A miniprotein against frog phosphatidylethanolamine-binding protein 1

A glutamate ends the chain of phosphatidylethanolamine-binding protein 1 from Anura, placing a negative charge at one edge of the site studied here. The rest of the site is mostly loops, mixing small hydrophobic patches with charged side chains. The binder was a three-helix miniprotein of 73 residues. All structures were predictions, and every verdict on binding was computed from their interfaces rather than measured.

The target sequence was: MVSQWDGHLQLSDVDEKPKCLLRVKHEKVCIDQLGKEVKPCQITKKPTIEWDGMNPDKLHTVVLTDPDVPSQSDRSMAQWHHYVAVNVKGNDLSTGDTLTEYVGSGAGKDTGLHRYTWVVYEQKGPLKCDEPHIDDRTAAGREKFNVSRFRKKYGLGAPCAGVCFLAEWDETVPALYKQMGVE

The starting binder was: QELTDEELYEKAERVYRRLDRKRDKGKATKEEEQLYFKAFLLMAQLRIYKEKGEKDRDDPDFLRWKRAVERAN

Here is the predicted structure of the unmutated complex.
Amino acid sequence: MVSQWDGHLQLSDVDEKPKCLLRVKHEKVCIDQLGKEVKPCQITKKPTIEWDGMNPDKLHTVVLTDPDVPSQSDRSMAQWHHYVAVNVKGNDLSTGDTLTEYVGSGAGKDTGLHRYTWVVYEQKGPLKCDEPHIDDRTAAGREKFNVSRFRKKYGLGAPCAGVCFLAEWDETVPALYKQMGVE
Amino acid sequence: QELTDEELYEKAERVYRRLDRKRDKGKATKEEEQLYFKAFLLMAQLRIYKEKGEKDRDDPDFLRWKRAVERAN
Repeated sequence: MVSQWDGHLQLSDVDEKPKCLLRVKHEKVCIDQLGKEVKPCQITKKPTIEWDGMNPDKLHTVVLTDPDVPSQSDRSMAQWHHYVAVNVKGNDLSTGDTLTEYVGSGAGKDTGLHRYTWVVYEQKGPLKCDEPHIDDRTAAGREKFNVSRFRKKYGLGAPCAGVCFLAEWDETVPALYKQMGVE
Repeated sequence: QELTDEELYEKAERVYRRLDRKRDKGKATKEEEQLYFKAFLLMAQLRIYKEKGEKDRDDPDFLRWKRAVERAN
């Protein structure tokens, strides 16, 4: 389940441990265990999510971050946020208000594995967020995100679900750089 | 004239900070937001080189980021 969250993986940037495992389904891979290794080419498009005990009548906040920027041994530029949505009804991401549009892994060449972290927070009610919108062609503003500060700002508790996957650079990463205009 | 890694990092950081302020005011153009991220990526890669030793400096992405920062004011 999530027992390795604060064990081997040491995912301390999420300040409260998730209650259960999140499953993240991409077209060609399902991230269904903590620390599953995937390739950037497998996660270029926004996935669907699910977890046991999901309440379809509740709103959720969904966040994907990389705490290992530029690497696990030098996290000085972290966290980099890949996706932020609020007011997601149940698990249907299309119903939410997207603050930061999804981008896949941009892990730097020769930086090793990054511990990409999905968390889902159950909301007490609708949120009105004041963060600027960041589209999927924009990297500026994604760095130095603080997920624990974000959740506290909006009165969110421990994540109701979460998962971590590992990815490192592959030949598709330059396409993401091109998408964001930095090639 | 080639900058040292330290000089390049310092310039990248100045470019990054200047454009971050411009972005915060809503005044950065798309091109400036792209330069901002190139400066970010260059700083990140230079930190990796310093930590892990010499890497592939002929990497075309590294060279593009380096040139963009070198040409910036």

Binder helix 2 lay across the site, with F37, F40 and A44 facing a surface that included target P70, M77, A139 and V182. Helix 1 approached target A140 and E143, while helix 3 met Y177 and the terminal E183. Each step was compared with the baseline, the best design up to that point.

The first step made the change E54→I, in the loop after binder helix 2, and the binder was predicted to bind better. The glutamate had made no steady contact, whereas isoleucine rested against target D110. Binder I48 also reached D110, and Q45 gained a hydrogen bond to the backbone of target K109. Removing a negative charge near an aspartate may have let this end settle closer. I54 entered the baseline.

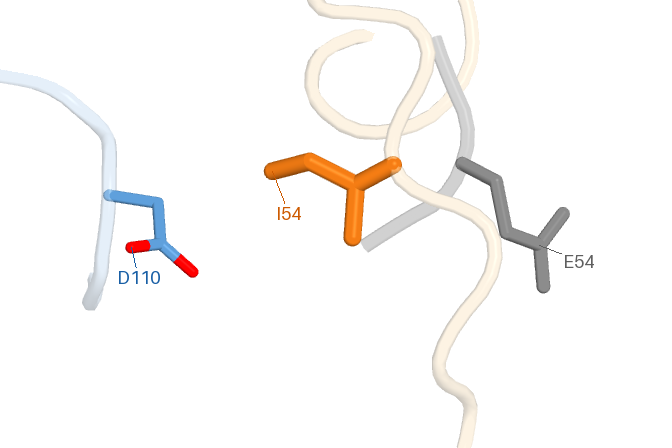
E54→I beside target D110, with the old side chain in gray, the new one in orange and target residues in blue. These views use one predicted model apiece and draw its polar contacts as dashes; only those that persist from model to model count as bonds in the text.

Next came K38→Y, M43→Y and A44→F, all in helix 2, which the model estimated to diminish binding greatly. The original residues had touched target V182, M77, and P70 with M77, respectively. The variant could not be placed reliably on the target. Three new rings may have crowded the binding face, but none could be blamed individually, and the baseline stood.

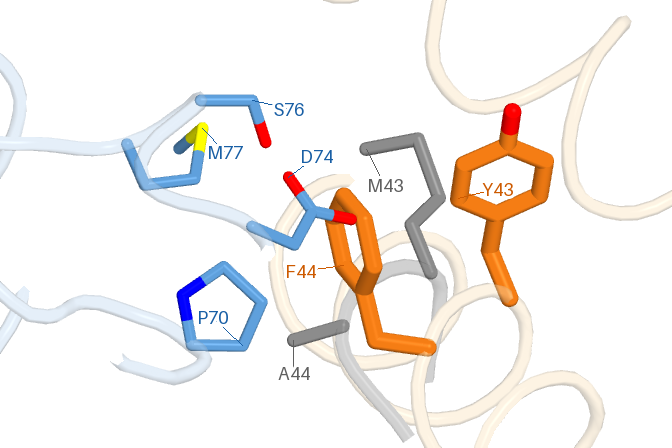
A44→F and M43→Y with target P70, D74, S76 and M77.

With K30→R and E51→R, near opposite ends of helix 2, the predicted grip was looser than before. R30 formed new hydrogen bonds to target T138 and the backbone of R137, and R51 kept the glutamate's bond to target S73. Elsewhere, binder R23 gained a salt bridge to target E143, but Y16 lost its bond to that residue, and R23 and Y36 left target A140. These exchanges offered no clear explanation, and both changes were set aside.

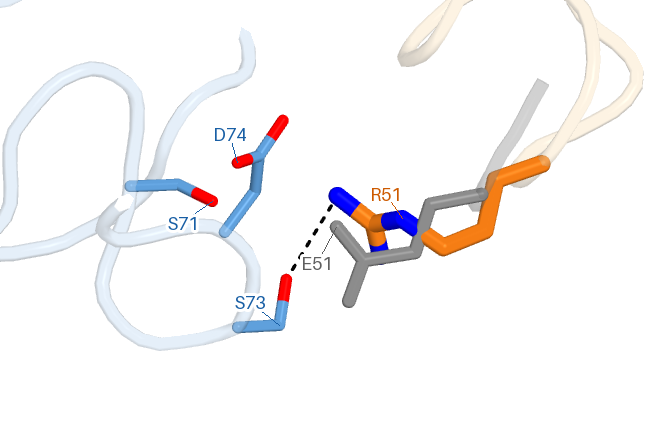
E51→R with target S71, S73 and D74.

When R23→Y in helix 1 and F40→K in helix 2 were applied, binding was expected to weaken sharply. R23 had lain against target A140, and F40 among target V69, M77, W80 and E143. No dependable binding arrangement emerged for the variant. Putting a charge into that largely hydrophobic setting was a plausible cause, although the tyrosine could also have contributed. Neither was kept.

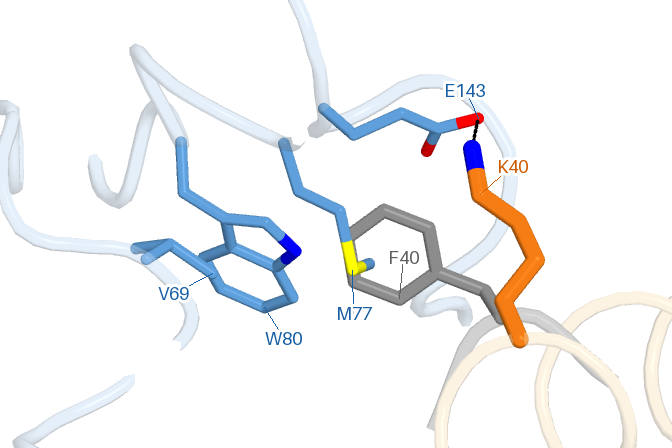
F40→K with target V69, M77, W80 and E143.

With Y9→E, A44→F and D61→I in place, one in each helix, the binder was predicted to bind better. Position 9 stayed clear of the target. Alanine 44 had touched target P70 and M77, while phenylalanine spanned P70, D74 and T111. I61 kept the aspartate's contact with target Y177 and added P174, and binder R23 formed a salt bridge to target E143. Hydrophobic side chains plausibly suited the two prolines, though the credit could not be divided. All three changes joined the baseline, and the tolerance of F44 cast suspicion on the tyrosines that had accompanied it earlier.

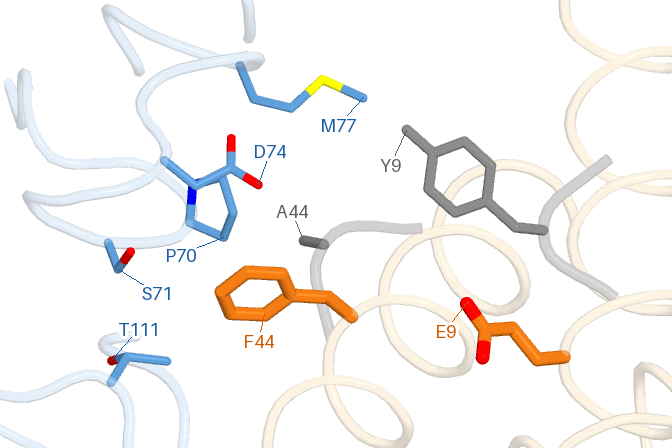
A44→F and Y9→E, with target P70, S71, D74, M77 and T111.

The model estimated that Y36→K, alone in helix 2, greatly diminished binding. The tyrosine had lain against target M77, and the lysine instead formed a salt bridge with target E143. An exposed ion pair must compete with water, and this one apparently could not repay the loss of a ring against methionine. Y36 stayed.

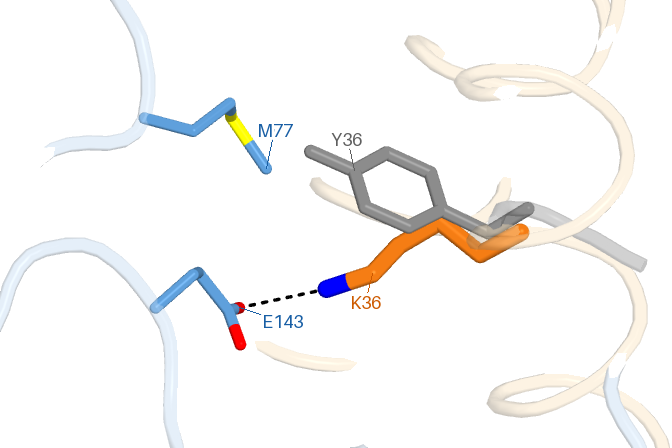
Y36→K with target M77 and E143.

The variant carrying F44→W and I48→T in helix 2, with D59→E in the following loop, had a far looser computed grip. Tryptophan kept target P70 and T111 but lost D74. T48 touched target D110, which isoleucine had only grazed, and E59 turned a faint contact with target K109 into a salt bridge. However, binder F37 left target A140 and I61 left P174, suggesting that the larger ring may have shifted the binder. The set was discarded.

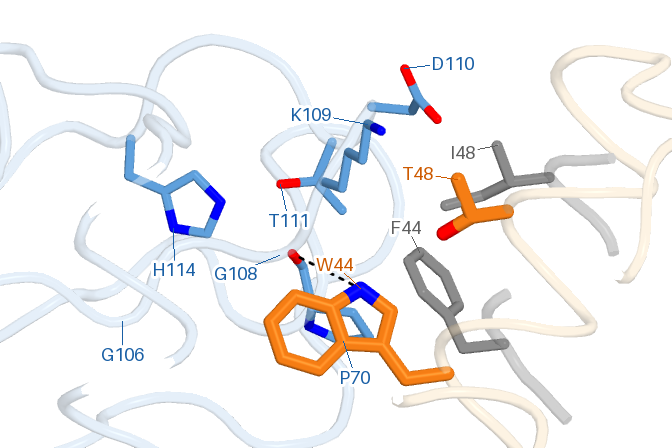
F44→W and I48→T with target P70, K109, D110, T111 and H114.

When R17→N was applied in helix 1, binding was expected to weaken. Neither residue touched the target steadily, so the contacts did not explain the result. Asparagine favors helices less than arginine does, which could have mattered indirectly. R17 was retained.

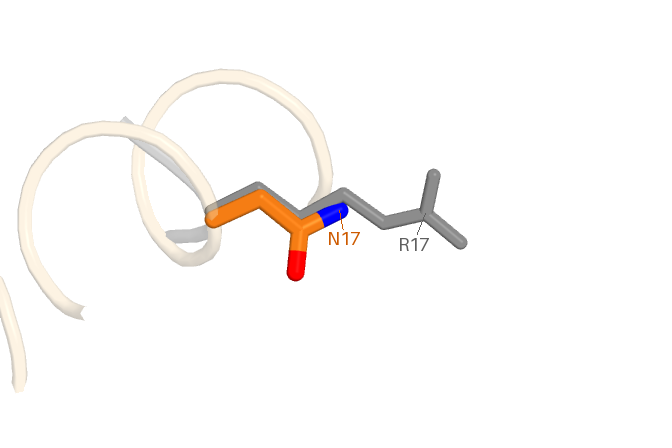
R17→N, with no target residue near enough to be drawn.

With K38→A, F44→H and K52→H in helix 2, the binder was predicted to bind much worse. K38 had lain along target V182 and E183 and bonded to the E183 backbone, all of which alanine gave up. H44 kept only target P70. H52 merely brushed target D110, whose backbone had accepted a hydrogen bond from the lysine. The shorter side chains seemed to lack the necessary reach, and the baseline was unchanged.

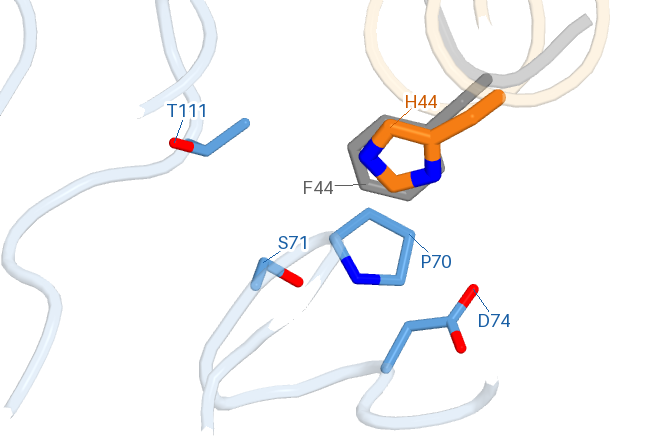
F44→H with target P70, S71, D74 and T111.

The model estimated that F40→G and E51→K, both in helix 2, diminished binding severely. Glycine abandoned the phenylalanine's contacts with target P70 and M77, while K51 gained a hydrogen bond to target S73 where the glutamate now had no steady partner. Binder F44 moved onto M77 and away from D74 and T111, as though filling the vacancy. Glycine may also have destabilized the helix. Both changes were dropped.

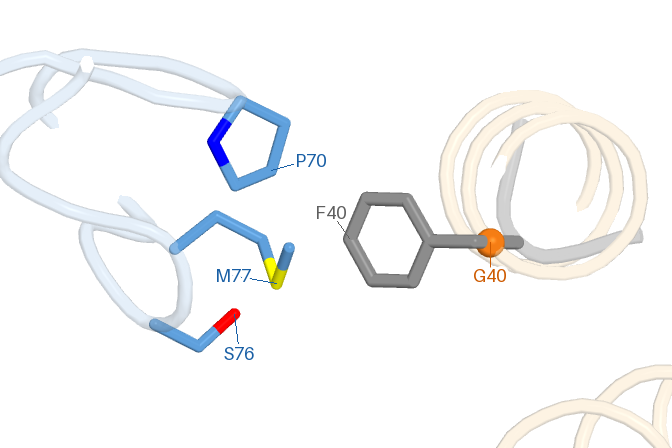
F40→G with target P70, S76 and M77.

For T4→S near the binder's amino terminus, with R64→K and W65→M in helix 3, the predicted grip was far looser. Position 4 made no steady contact. K64 still touched target E183, but a backbone hydrogen bond replaced the arginine's salt bridge. W65 had rested on target Y177 and E183 and bonded to the backbone of V182. Methionine, which has no side-chain hydrogen-bond donor, only skimmed V182. The hold on the target's tail had probably suffered, and nothing was carried forward.

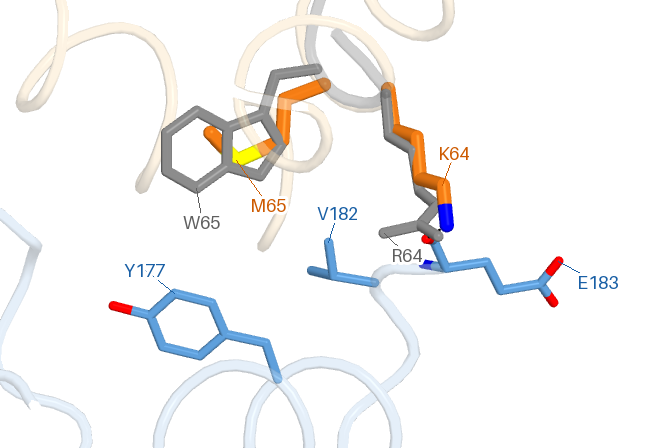
W65→M and R64→K with target Y177, V182 and E183.

When D59→Y in the loop before helix 3 was applied with R64→K, binding was expected to strengthen. The aspartate had scarcely reached target K109, whereas tyrosine lay against K109 and W169 and hydrogen-bonded to the latter. A ring with a polar tip is well suited to a lysine's hydrocarbon stem and a neighboring indole. K64 this time preserved the salt bridge to target E183, making tyrosine the likelier source of the gain. Both entered the baseline.

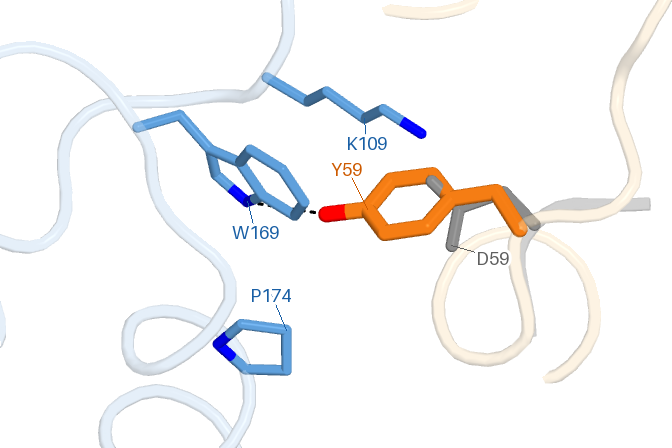
D59→Y with target K109, W169 and P174.

With K30→R, E33→N and M43→R in helix 2, the binder was predicted to bind about the same. R30 again bonded to target T138 and the R137 backbone, N33 touched target A140 as the glutamate had, and position 43 had no steady contact before or after. The added hydrogen bonds brought no evident net benefit, and the baseline stood.

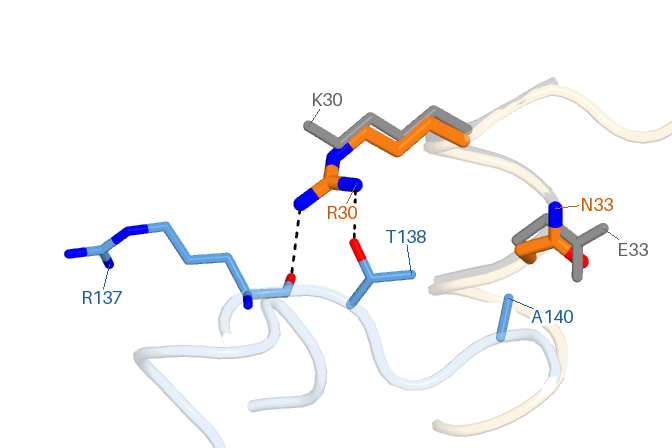
K30→R and E33→N with target R137, T138 and A140.

The model estimated that K38→R and F40→Q in helix 2, with K64→L in helix 3, greatly diminished binding. R38 kept target V182 and the bond to the E183 backbone, and added a bond to the G181 backbone. Q40 kept target M77 but lost P70, and binder F44 again moved toward M77. L64 touched E183 but could not pair with its charge. The missing ring and salt bridge were both plausible causes, and the set was discarded.

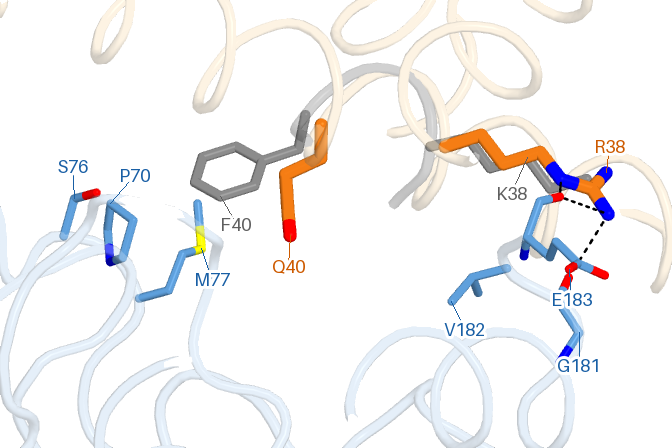
K38→R and F40→Q with target P70, M77, G181, V182 and E183.

The variant combining K30→R and E33→N in helix 2 with W65→Q in helix 3 had a tighter predicted grip. R30 and N33 made the same contacts as in their previous pairing. Q65 gave up target Y177 but kept the contact with E183 and the hydrogen bond to the V182 backbone. Like tryptophan, and unlike methionine, glutamine carries a side-chain NH, which suggested that a donor mattered more here than bulk. Its effect was not isolated, and all three changes joined the baseline.

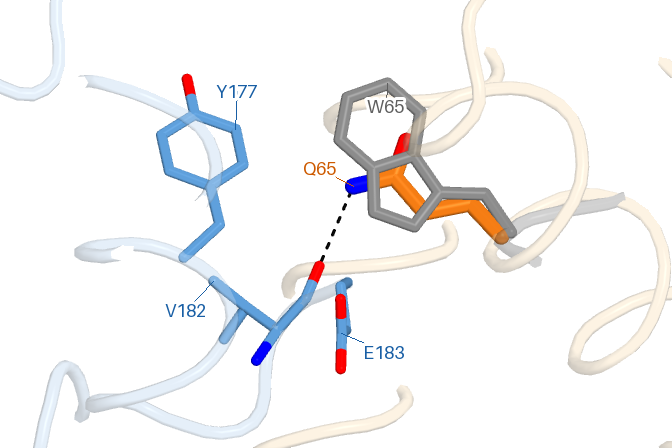
W65→Q with target Y177, V182 and E183.

When R23→F was applied alone in helix 1, binding was expected to weaken sharply. The arginine's salt bridge to target E143 vanished, the ring made only glancing contact with target A140, G141 and E143, and binder F37 lost A140. This acidic edge appeared to favor a long, positive side chain, consistent with the earlier setback involving tyrosine here. R23 stayed.

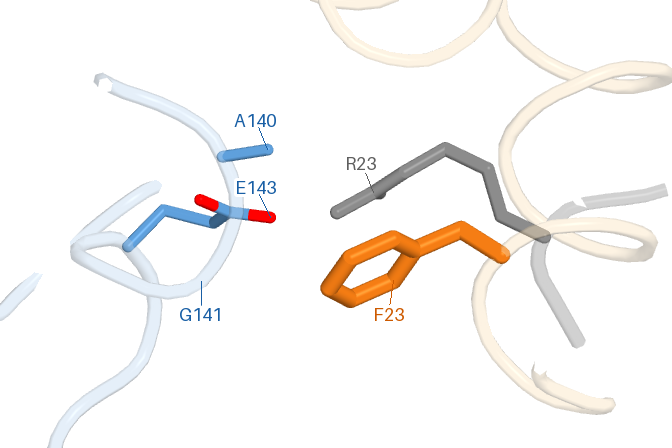
R23→F with target A140, G141 and E143.

With N33→E in helix 2 and I61→T in helix 3, the binder was predicted to bind about the same. Position 33 touched target A140 either way. Threonine kept target Y177 and E183 but lost P174, while binder L41 gained Y177 and V182, perhaps in compensation. The baseline was retained.

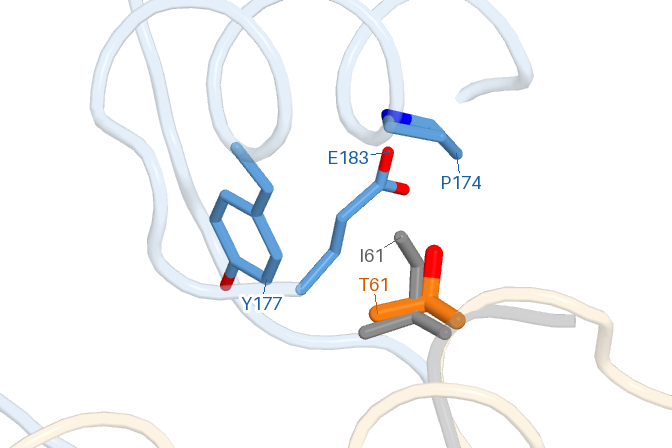
I61→T with target P174, Y177 and E183.

The best design overall carried Y9→E, K30→R, E33→N, A44→F, E54→I, D59→Y, D61→I, R64→K and W65→Q. It was predicted to bind far better than the starting binder, through a confidently modelled interface.

Its sequence was: QELTDEELEEKAERVYRRLDRKRDKGKATREENQLYFKAFLLMFQLRIYKEKGIKDRDYPIFLKQKRAVERAN

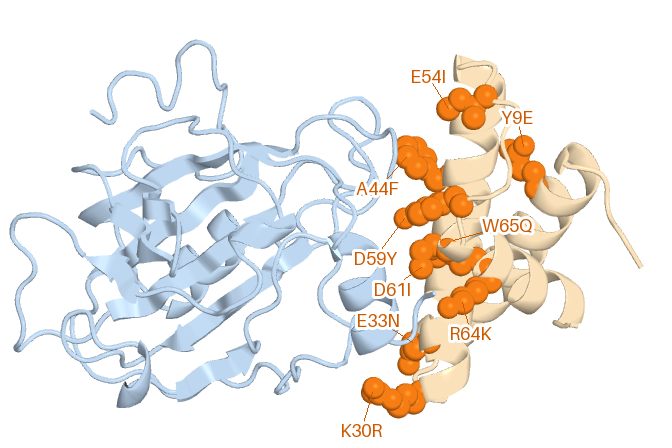
The whole final complex, with the target in pale blue, the binder in pale orange and side chains that differ from the start as orange spheres.

The predictions favored an aromatic face on binder helix 2: Y36 and F40 against target M77, F40 and F44 against P70, and F37, which was never varied, between A139, A140, E143 and V182. Around this face they favored binder R23 paired with target E143, Y59 against K109 and W169, and K52 bonded to the D110 backbone, with isoleucine preferred to glutamate at nearby position 54. The target's tail was best served by a long donor at binder position 38, a positive charge at 64 and a donor at 65 reaching the V182 backbone. Positions 33 and 61 appeared more forgiving.

The predictions disfavored lysine at binder position 36, a ring at 23 and asparagine at 17. Variants that replaced F40, or put tryptophan or histidine at 44, also fared badly, although always alongside other changes. New salt bridges and hydrogen bonds did not rescue predicted binding when aromatic packing on the target's P70 and M77 was given up.